Nanobody design against a Streptomycetaceae anti-anti-sigma factor

Target, an anti-anti-sigma factor from Streptomycetaceae (possibly a single domain of it): MTALPSPLLTVTAEEGPGWVRLRLTGDLDYDTSSELVARAMEQLAARPGLDELYLDCAGLEMCDSMGVSALLQVHRDTAARRVRLHVEEAPPFLDRIMRITGIDHLFARQEQKDRRPARGAGEEGPSDPHPSPTS

Starting nanobody, numbered sequentially along the chain: QVQLVESGGGLVQAGDSLRLSCAASGLTSSLFAAGWFRQAPGREREFVASINVELNEKYGTDSVKGRFAISRDNAKNTMYLQMNSLKPEDTAVYYCAALFTDDGGGLEDYWGQGTQVTVSS

Computed backbone of the complex, before any changes:
Amino acid sequence: MTALPSPLLTVTAEEGPGWVRLRLTGDLDYDTSSELVARAMEQLAARPGLDELYLDCAGLEMCDSMGVSALLQVHRDTAARRVRLHVEEAPPFLDRIMRITGIDHLFARQEQKDRRPARGAGEEGPSDPHPSPTS
Amino acid sequence: QVQLVESGGGLVQAGDSLRLSCAASGLTSSLFAAGWFRQAPGREREFVASINVELNEKYGTDSVKGRFAISRDNAKNTMYLQMNSLKPEDTAVYYCAALFTDDGGGLEDYWGQGTQVTVSS
């Protein structure tokens, strides 16, 4: 039996003054978790003055226990450098995982309802941790 | 198959205490995390408190900090929510939920059916 190729995680970076956004597409699992951690660390090392790191999760299709561990590692790495870590556009499955594990407060909030600024217009970033709007 | 059963709810007066229990059965995998949620009529279900086994840490929403405490008894596969200084706004159906890992690292969530807590003024 020939093994099929595993789904890949694609991590693409967008940057601006004092911030970086990593867009995640695909699966965050045992095979791909180290890529996320490595890409986040690469950005932190390249930018010692960074204020904000955003994880755009709109394209994330799966997250297993290794994926959760990777998110926690990124949190530890950003916290050690006093960089605020945000999770954006979490799919419903990720919202459930983060709520049940209780880790969503570790990330700078997606704003409740209309609190997250639209891209290109946001000034004051989200300020409060909050429960996921789904429960 | 894992089943979660809540107990300990009831009708109490403001200022009273209650202890909710969430007993797990049918375990075939390891607990990754567990938590308590609540839903008042006409409102969205909201997070109350959780315990993360991976971090060995406990979390609670701001409105219950200092009043509610989550704990677990590993030998009995039971999680507890100790609720002190109850207020009428704590009135809700309380649900426990848990994430379990399978051998492949996948996560599955399970939810109880809920237990009513009513706090009269």
């Amino acid at each position: 039996m020939t093994a099929l190729p595993s789904p890949l995680l694609t991590v693409t970076a967008e940057e601006g003054p004092g911030w970086v956004r990593l867009r995640l597409t695909g699966d965050l699992d045992y095979d791909t978790s180290s890529e996320l951690v490595a890409r986040a660390m690469e950005q932190l090392a390249a930018r010692p003055g960074l204020d904000e790191l955003y994880l755009d999760c709109a394209g994330l299709e799966m997250c297993d226990s290794m994926g959760v561990s990777a998110l926690l590692q990124v949190h530890r790495d950003t916290a050690a450098r006093r960089v605020r870590l945000h999770v954006e556009e979490a799919p419903p499955f990720l919202d459930r995982i983060m709520r049940i594990t209780g880790i969503d407060h570790l990330f700078a909030r997606q704003e409740q309802k209309d609190r997250r600024p639209a891209r290109g217009a946001g000034e004051e970033g989200p300020s409060d941790p909050h429960p996921s709007p789904t429960s | 198959q894992v089943q979660l059963v809540e107990s300990g709810g009831g009708l109490v007066q403001a200022g009273d205490s209650l202890r909710l229990s969430c007993a797990a059965s049918g375990l075939t995998s390891s607990l990754f995390a567990a938590g308590w949620f609540r839903q008042a009529p006409g409102r969205e279900r909201e997070f109350v408190a959780s315990i993360n086994v991976e971090l060995n840490e406990k979390y609670g929403t701001d409105s219950v900090k200092g009043r509610f405490a989550i704990s677990r008894d590993n030998a009995k596969n039971t999680m507890y929510l100790q609720m002190n200084s109850l207020k009428p706004e704590d009135t809700a159906v309380y649900y426990c939920a848990a994430l379990f890992t399978d051998d492949g690292g996948g996560l599955e969530d399970y939810w109880g059916q809920g237990t009513q807590v009513t706090v009269s003024s």

All structures and binding effects described here were predicted by computation, and none was measured.

1. The first variant, L55G/A97G, removed two nonpolar side chains from the starting nanobody, which served as the initial reference. Leu55 in CDR2 had rested against target Leu72, and Ala97 in CDR3 against target Ile100. The result was a predicted loss, and the swaps were dropped. The variant could not be placed reliably on the target, so its contacts were unknown. Glycine offers no side chain to bury and loosens the backbone, either of which may have mattered, but the cost could not be divided between the two swaps.

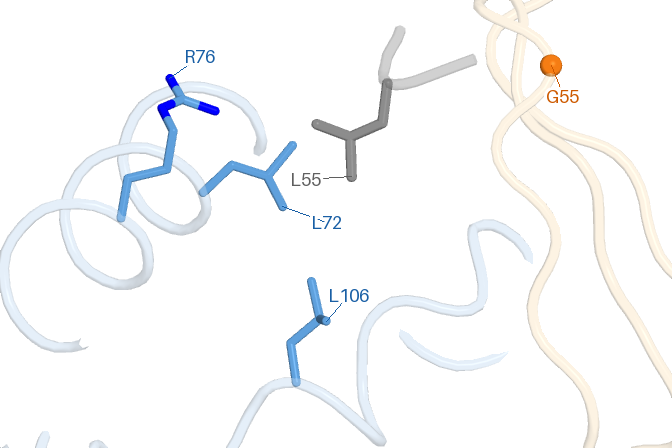
L55G near target Leu72, Arg76 and Leu106, with the variant laid onto the reference pose (in close-ups, the old side chain is gray, the new one orange and target residues blue). Each close-up shows one of several predicted models, with close polar atoms joined by dashes; a bond that most other predictions lack is treated as absent in the text.

2. In E54S/L99W, the CDR2 swap shortened Glu54, which only grazed target Ser69. The CDR3 swap enlarged Leu99, which lay against target Ile97 and Ile100. A large predicted loss followed, leaving the reference unchanged. No dependable model of the complex emerged. Tryptophan's broad, rigid ring may have been too much for a space that leucine already filled against the target helix, although a contribution from E54S could not be excluded.

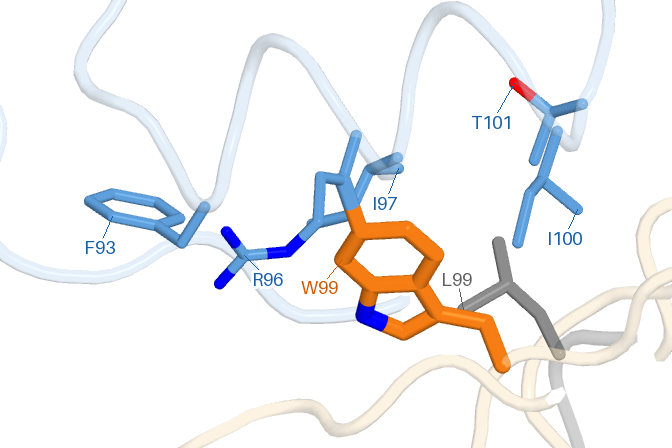
L99W with target Phe93, Arg96, Ile97, Ile100 and Thr101.

3. S50E put a longer, negatively charged side chain in CDR2, where Ser50 sat against target Thr101. This variant showed a large predicted loss and was set aside. Its position on the target was uncertain. The likely difficulty was size, since serine fits in very little room, perhaps compounded by the cost of taking a carboxylate out of water.

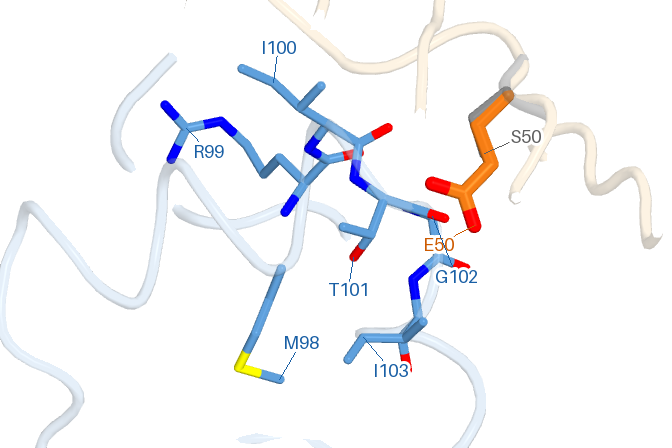
S50E laid onto the reference pose, beside the target stretch from Met98 to Ile103.

4. G106R/D109E changed two CDR3 residues. Gly106 had only brushed target Asp64, while Asp109 contacted target Ile100. The pair gave a predicted gain and became the reference. Glu109 kept the Ile100 contact and also lay along target Arg96, forming a salt bridge with it. Arg106 made only glancing contact with target Met62 and Asp64. Glutamate's extra methylene plausibly brought the negative charge within reach of Arg96, but the swaps arrived together, so neither could be credited alone.

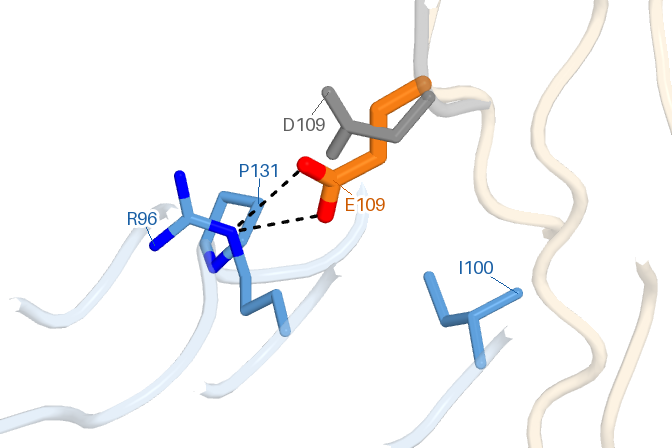
D109E with target Arg96, Ile100 and Pro131, the earlier nanobody laid onto the variant's pose.

5. E57T replaced CDR2 Glu57, which had no lasting contact with the target, with a shorter, neutral, β-branched residue. The outcome was a predicted gain, and Thr57 was carried forward along with Arg106 and Glu109. Thr57 did not settle against the target either, so the contacts did not explain the result. An indirect effect on CDR2 shape or on surface charge was possible.

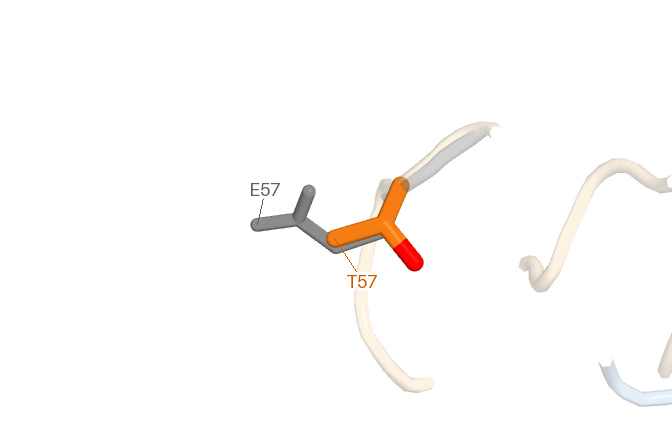
E57T, with the earlier nanobody laid onto the variant's pose and no target residue near enough to draw.

6. Y59M exchanged an aromatic ring in CDR2 for a flexible, sulfur-containing chain. In the reference, Tyr59 leaned on target His105. The swap brought a large predicted loss and was not kept. Met59 still reached His105 and also touched target Gly102, but the nanobody's Ser50 lost the hydrogen bond it had by then formed to the Gly102 backbone. A flat, rigid ring probably suited the histidine better and may have helped hold this part of CDR2 in register.

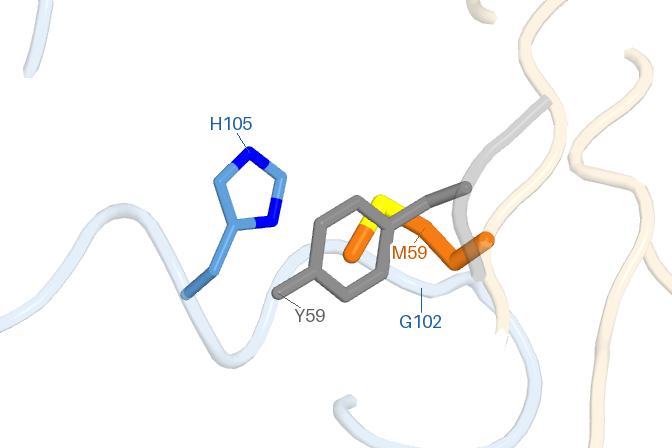
Y59M with target Gly102 and His105.

7. Two leucines were replaced in L55Y/L107V. Leu55 in CDR2 contacted target Leu72, and Leu107 in CDR3 spanned target Asp64, Ser65 and Ile97. The reference stayed in place, as the variant showed a large predicted loss. Tyr55 met Ser69 in place of Leu72, Val107 retained only Ile97, and the nanobody shifted on the target. Its Ala33 left Ile100, its Phe47 moved from Arg99 to Gly102, and its Tyr59 picked up Ile103. The hydrogen bond from nanobody Asn52 to the target's Thr101 backbone gave way to one from Ser50. Tyrosine may have been too bulky for its site and valine too short for its own, though their effects were not separable.

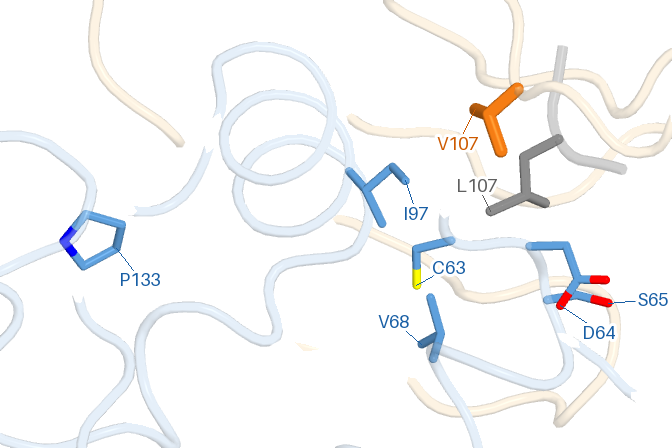
L107V with target Cys63, Asp64, Ser65, Val68, Ile97 and Pro133.

8. A97R introduced a long, positively charged side chain at the base of CDR3, where the methyl group of Ala97 touched target Ile100. It produced a large predicted loss and was discarded. The modelling gave no trustworthy arrangement of the two proteins. Arginine probably could not fit against the isoleucine, nor find a partner there for its charge. Together with the earlier glycine-containing variant, this was consistent with a site suited to a small nonpolar side chain.

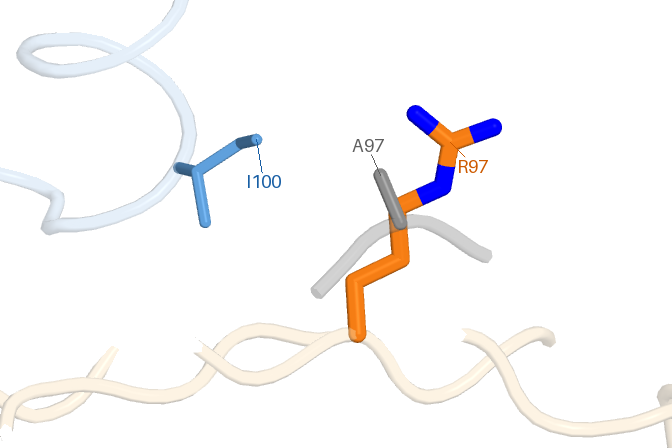
A97R beside target Ile100.

9. E108V made a charged CDR3 position hydrophobic and β-branched. Glu108 had no persistent contact with the target. A large predicted loss ruled the swap out. Val108 also lacked a stable target contact, so the interface offered no direct explanation. The position lies between the nanobody's Leu107 and Glu109, both of which engaged the target, and a change in local backbone preference might have disturbed them.

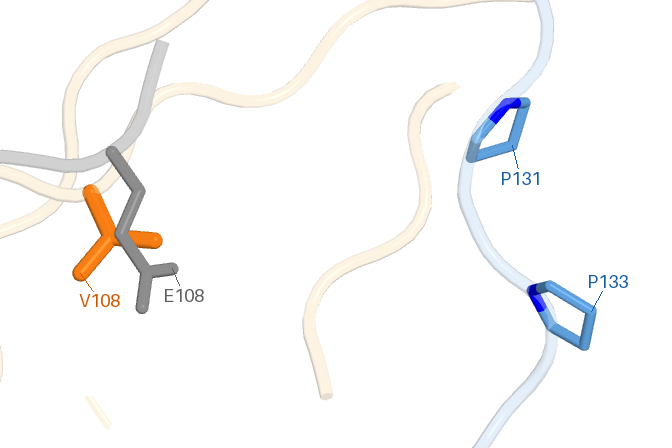
E108V with target Pro131 and Pro133.

10. E109M kept a side chain of similar length in CDR3 but removed its charge. Glu109 had lain against target Arg96 and Ile100 and formed the salt bridge to Arg96. The predicted loss was large, and glutamate was retained. Met109 touched the same residues without the salt bridge. Elsewhere, nanobody Leu55 came away from Leu72 and Ala97 from Ile100, while Tyr59 gained Gly102. Nanobody Ser50 moved against Ile100 and redirected its hydrogen bond from the Gly102 backbone to that of Ile100. Since aspartate had offered charge without a salt bridge and methionine offered length without charge, the position appeared to need both.

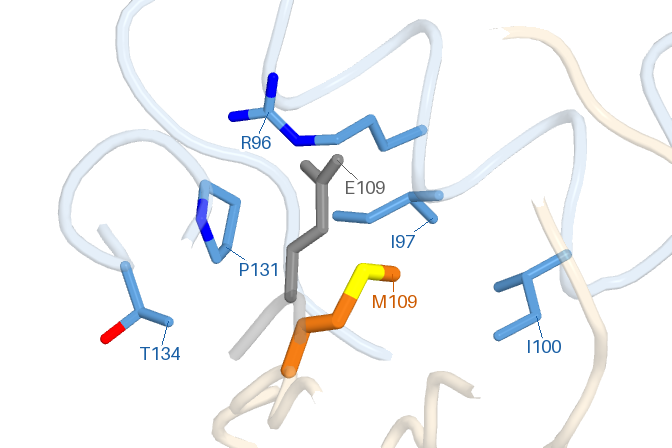
E109M with target Arg96, Ile97, Ile100, Pro131 and Thr134.

11. L55V, a single swap, shortened the CDR2 side chain that lay against target Leu72. This came out as a predicted loss, and Leu55 stayed. Val55 still contacted Leu72, but with one carbon fewer and a branch closer to the backbone, it probably fitted less snugly. The variants carrying glycine or tyrosine here had also shown predicted losses, although each included a second swap.

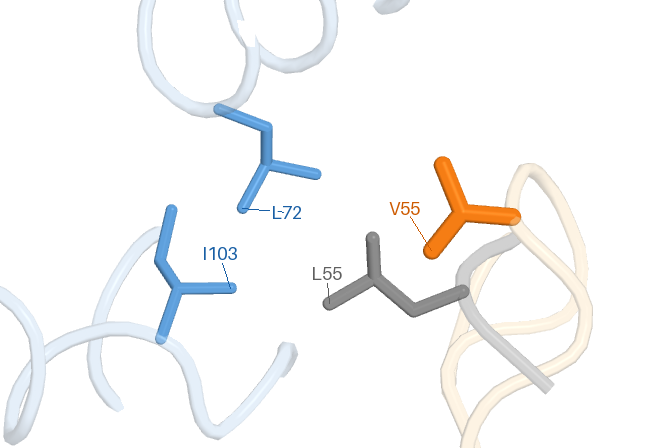
L55V with target Leu72 and Ile103.

12. S50F placed an aromatic ring at CDR2 Ser50, whose hydroxyl was hydrogen-bonded to the backbone of target Gly102 in the reference. The variant was rejected with a large predicted loss. No well-defined complex was obtained. Phenylalanine could not make the serine's side-chain hydrogen bond and needed far more space. Because charged glutamate and nonpolar phenylalanine had both fared poorly here, limited room was the simplest shared explanation.

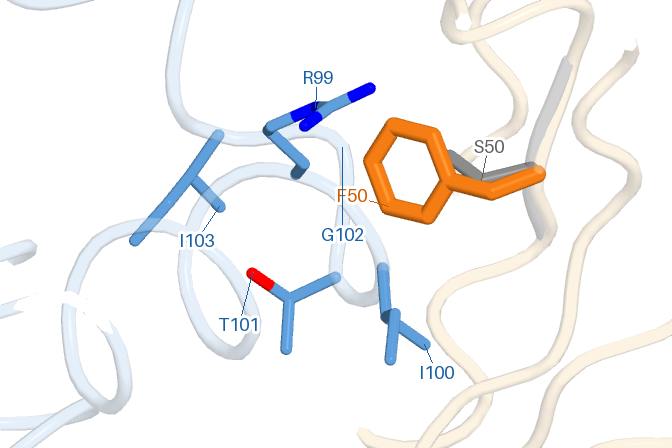
S50F laid onto the reference pose, next to target Arg99, Ile100, Thr101, Gly102 and Ile103.

13. N52Y enlarged another polar CDR2 residue, Asn52, which formed a hydrogen bond to the backbone of target Thr101. Here the prediction was a large loss, and the reference was unchanged. Tyr52 hydrogen-bonded to target Ser69 and lay against Leu72, but the nanobody changed position. Its Ala33 lost Ile100, its Phe47 traded Arg99 for Gly102, and its Ser50 switched backbone partners from Gly102 to Thr101. The movement resembled that of L55Y/L107V, suggesting that the new contacts did not make up for disturbing the fit around Arg99 and Ile100.

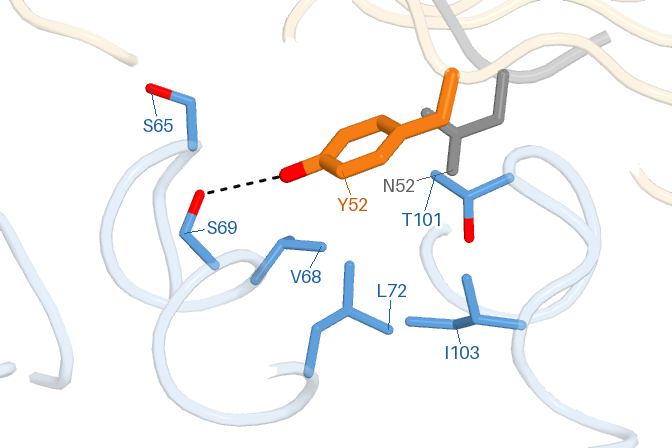
N52Y with target Ser65, Val68, Ser69, Leu72, Thr101 and Ile103.

14. G35I added a branched hydrophobic side chain at the end of CDR1, where Gly35 made only marginal contact with target Ile100. The swap led to a large predicted loss and was not carried forward. How the variant would sit on the target remained unresolved. The absence of a side chain at this position probably left room for Ile100, and an isoleucine may have occupied that space or crowded the nanobody's own neighboring residues.

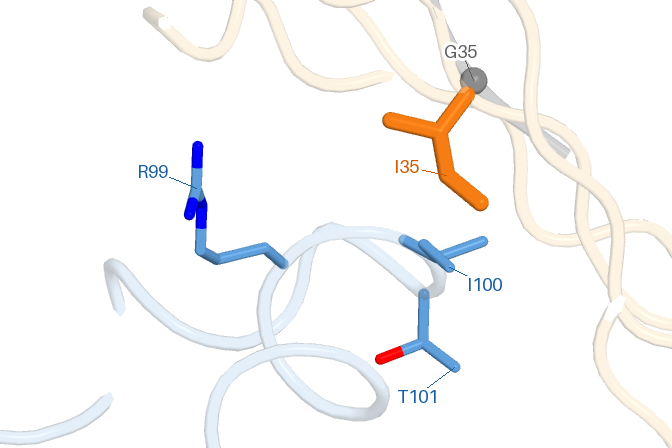
G35I laid onto the reference pose, near target Arg99, Ile100 and Thr101.

15. F32Y added a hydroxyl to the CDR1 ring that lay against target Ser65, Val68 and Thr101. A predicted gain made this variant the new reference. The nanobody shifted, and Tyr32 kept Ser65 and Thr101 while no longer contacting Val68. A more polar ring may have suited the neighboring serine and threonine, but no hydrogen bond from the new hydroxyl was evident, so the contacts did not settle the cause.

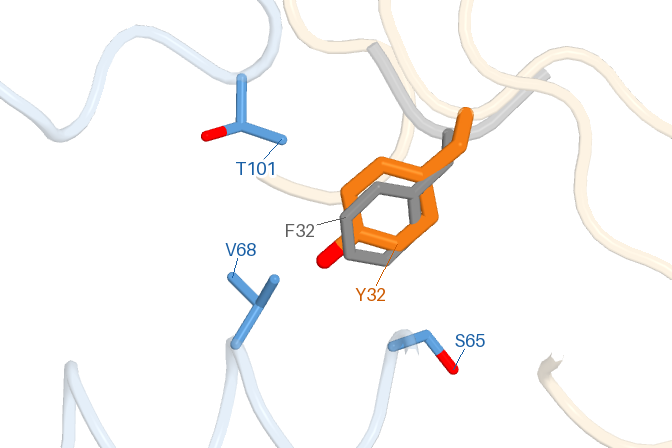
F32Y with target Ser65, Val68 and Thr101.

The best design overall carried F32Y/E57T/G106R/D109E. It showed a large predicted gain over the starting nanobody, and its interface was modelled with confidence.

Final nanobody: QVQLVESGGGLVQAGDSLRLSCAASGLTSSLYAAGWFRQAPGREREFVASINVELNTKYGTDSVKGRFAISRDNAKNTMYLQMNSLKPEDTAVYYCAALFTDDGGRLEEYWGQGTQVTVSS

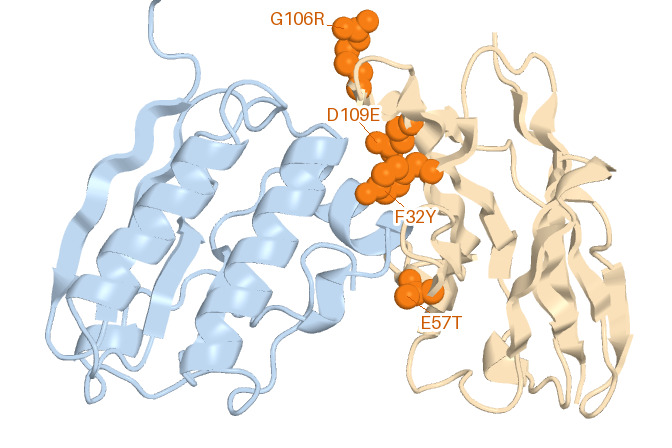
The whole final complex, with the target in pale blue, the nanobody in pale orange and the side chains that differ from the start as orange spheres.

The predictions favored a binder that closely enclosed target Ile100, on the helical stretch from Arg96 to Thr101. In the final model, nanobody Ala33, Phe37, Ala97, Leu99 and Glu109 surrounded it, with Phe37 and Phe47 against target Arg99. Small residues were preferred at nanobody positions 35, 50 and 97, and a short polar side chain at 52 to hydrogen-bond with the target's Thr101 backbone. Target Arg96, also contacted by nanobody Trp111, was best served by an acid long enough to reach it, glutamate at 109.

Around this center, the predictions favored leucine at nanobody position 55 for target Leu72, tyrosine at 59 for His105, and tyrosine at 32 for Ser65 and Thr101. Leucines at 99 and 107 covered target Ile97, though their replacements were tested only in pairs, and the backbone of nanobody Gly105 hydrogen-bonded to target Ser65. Away from direct contact, Thr57 and Glu108 were preferred for reasons that remained unclear. The changes to avoid, on these predictions, were added bulk near target Ile100 to Gly102, removal of the charge facing Arg96, and new contacts that came at the price of the fit around Arg99 and Ile100.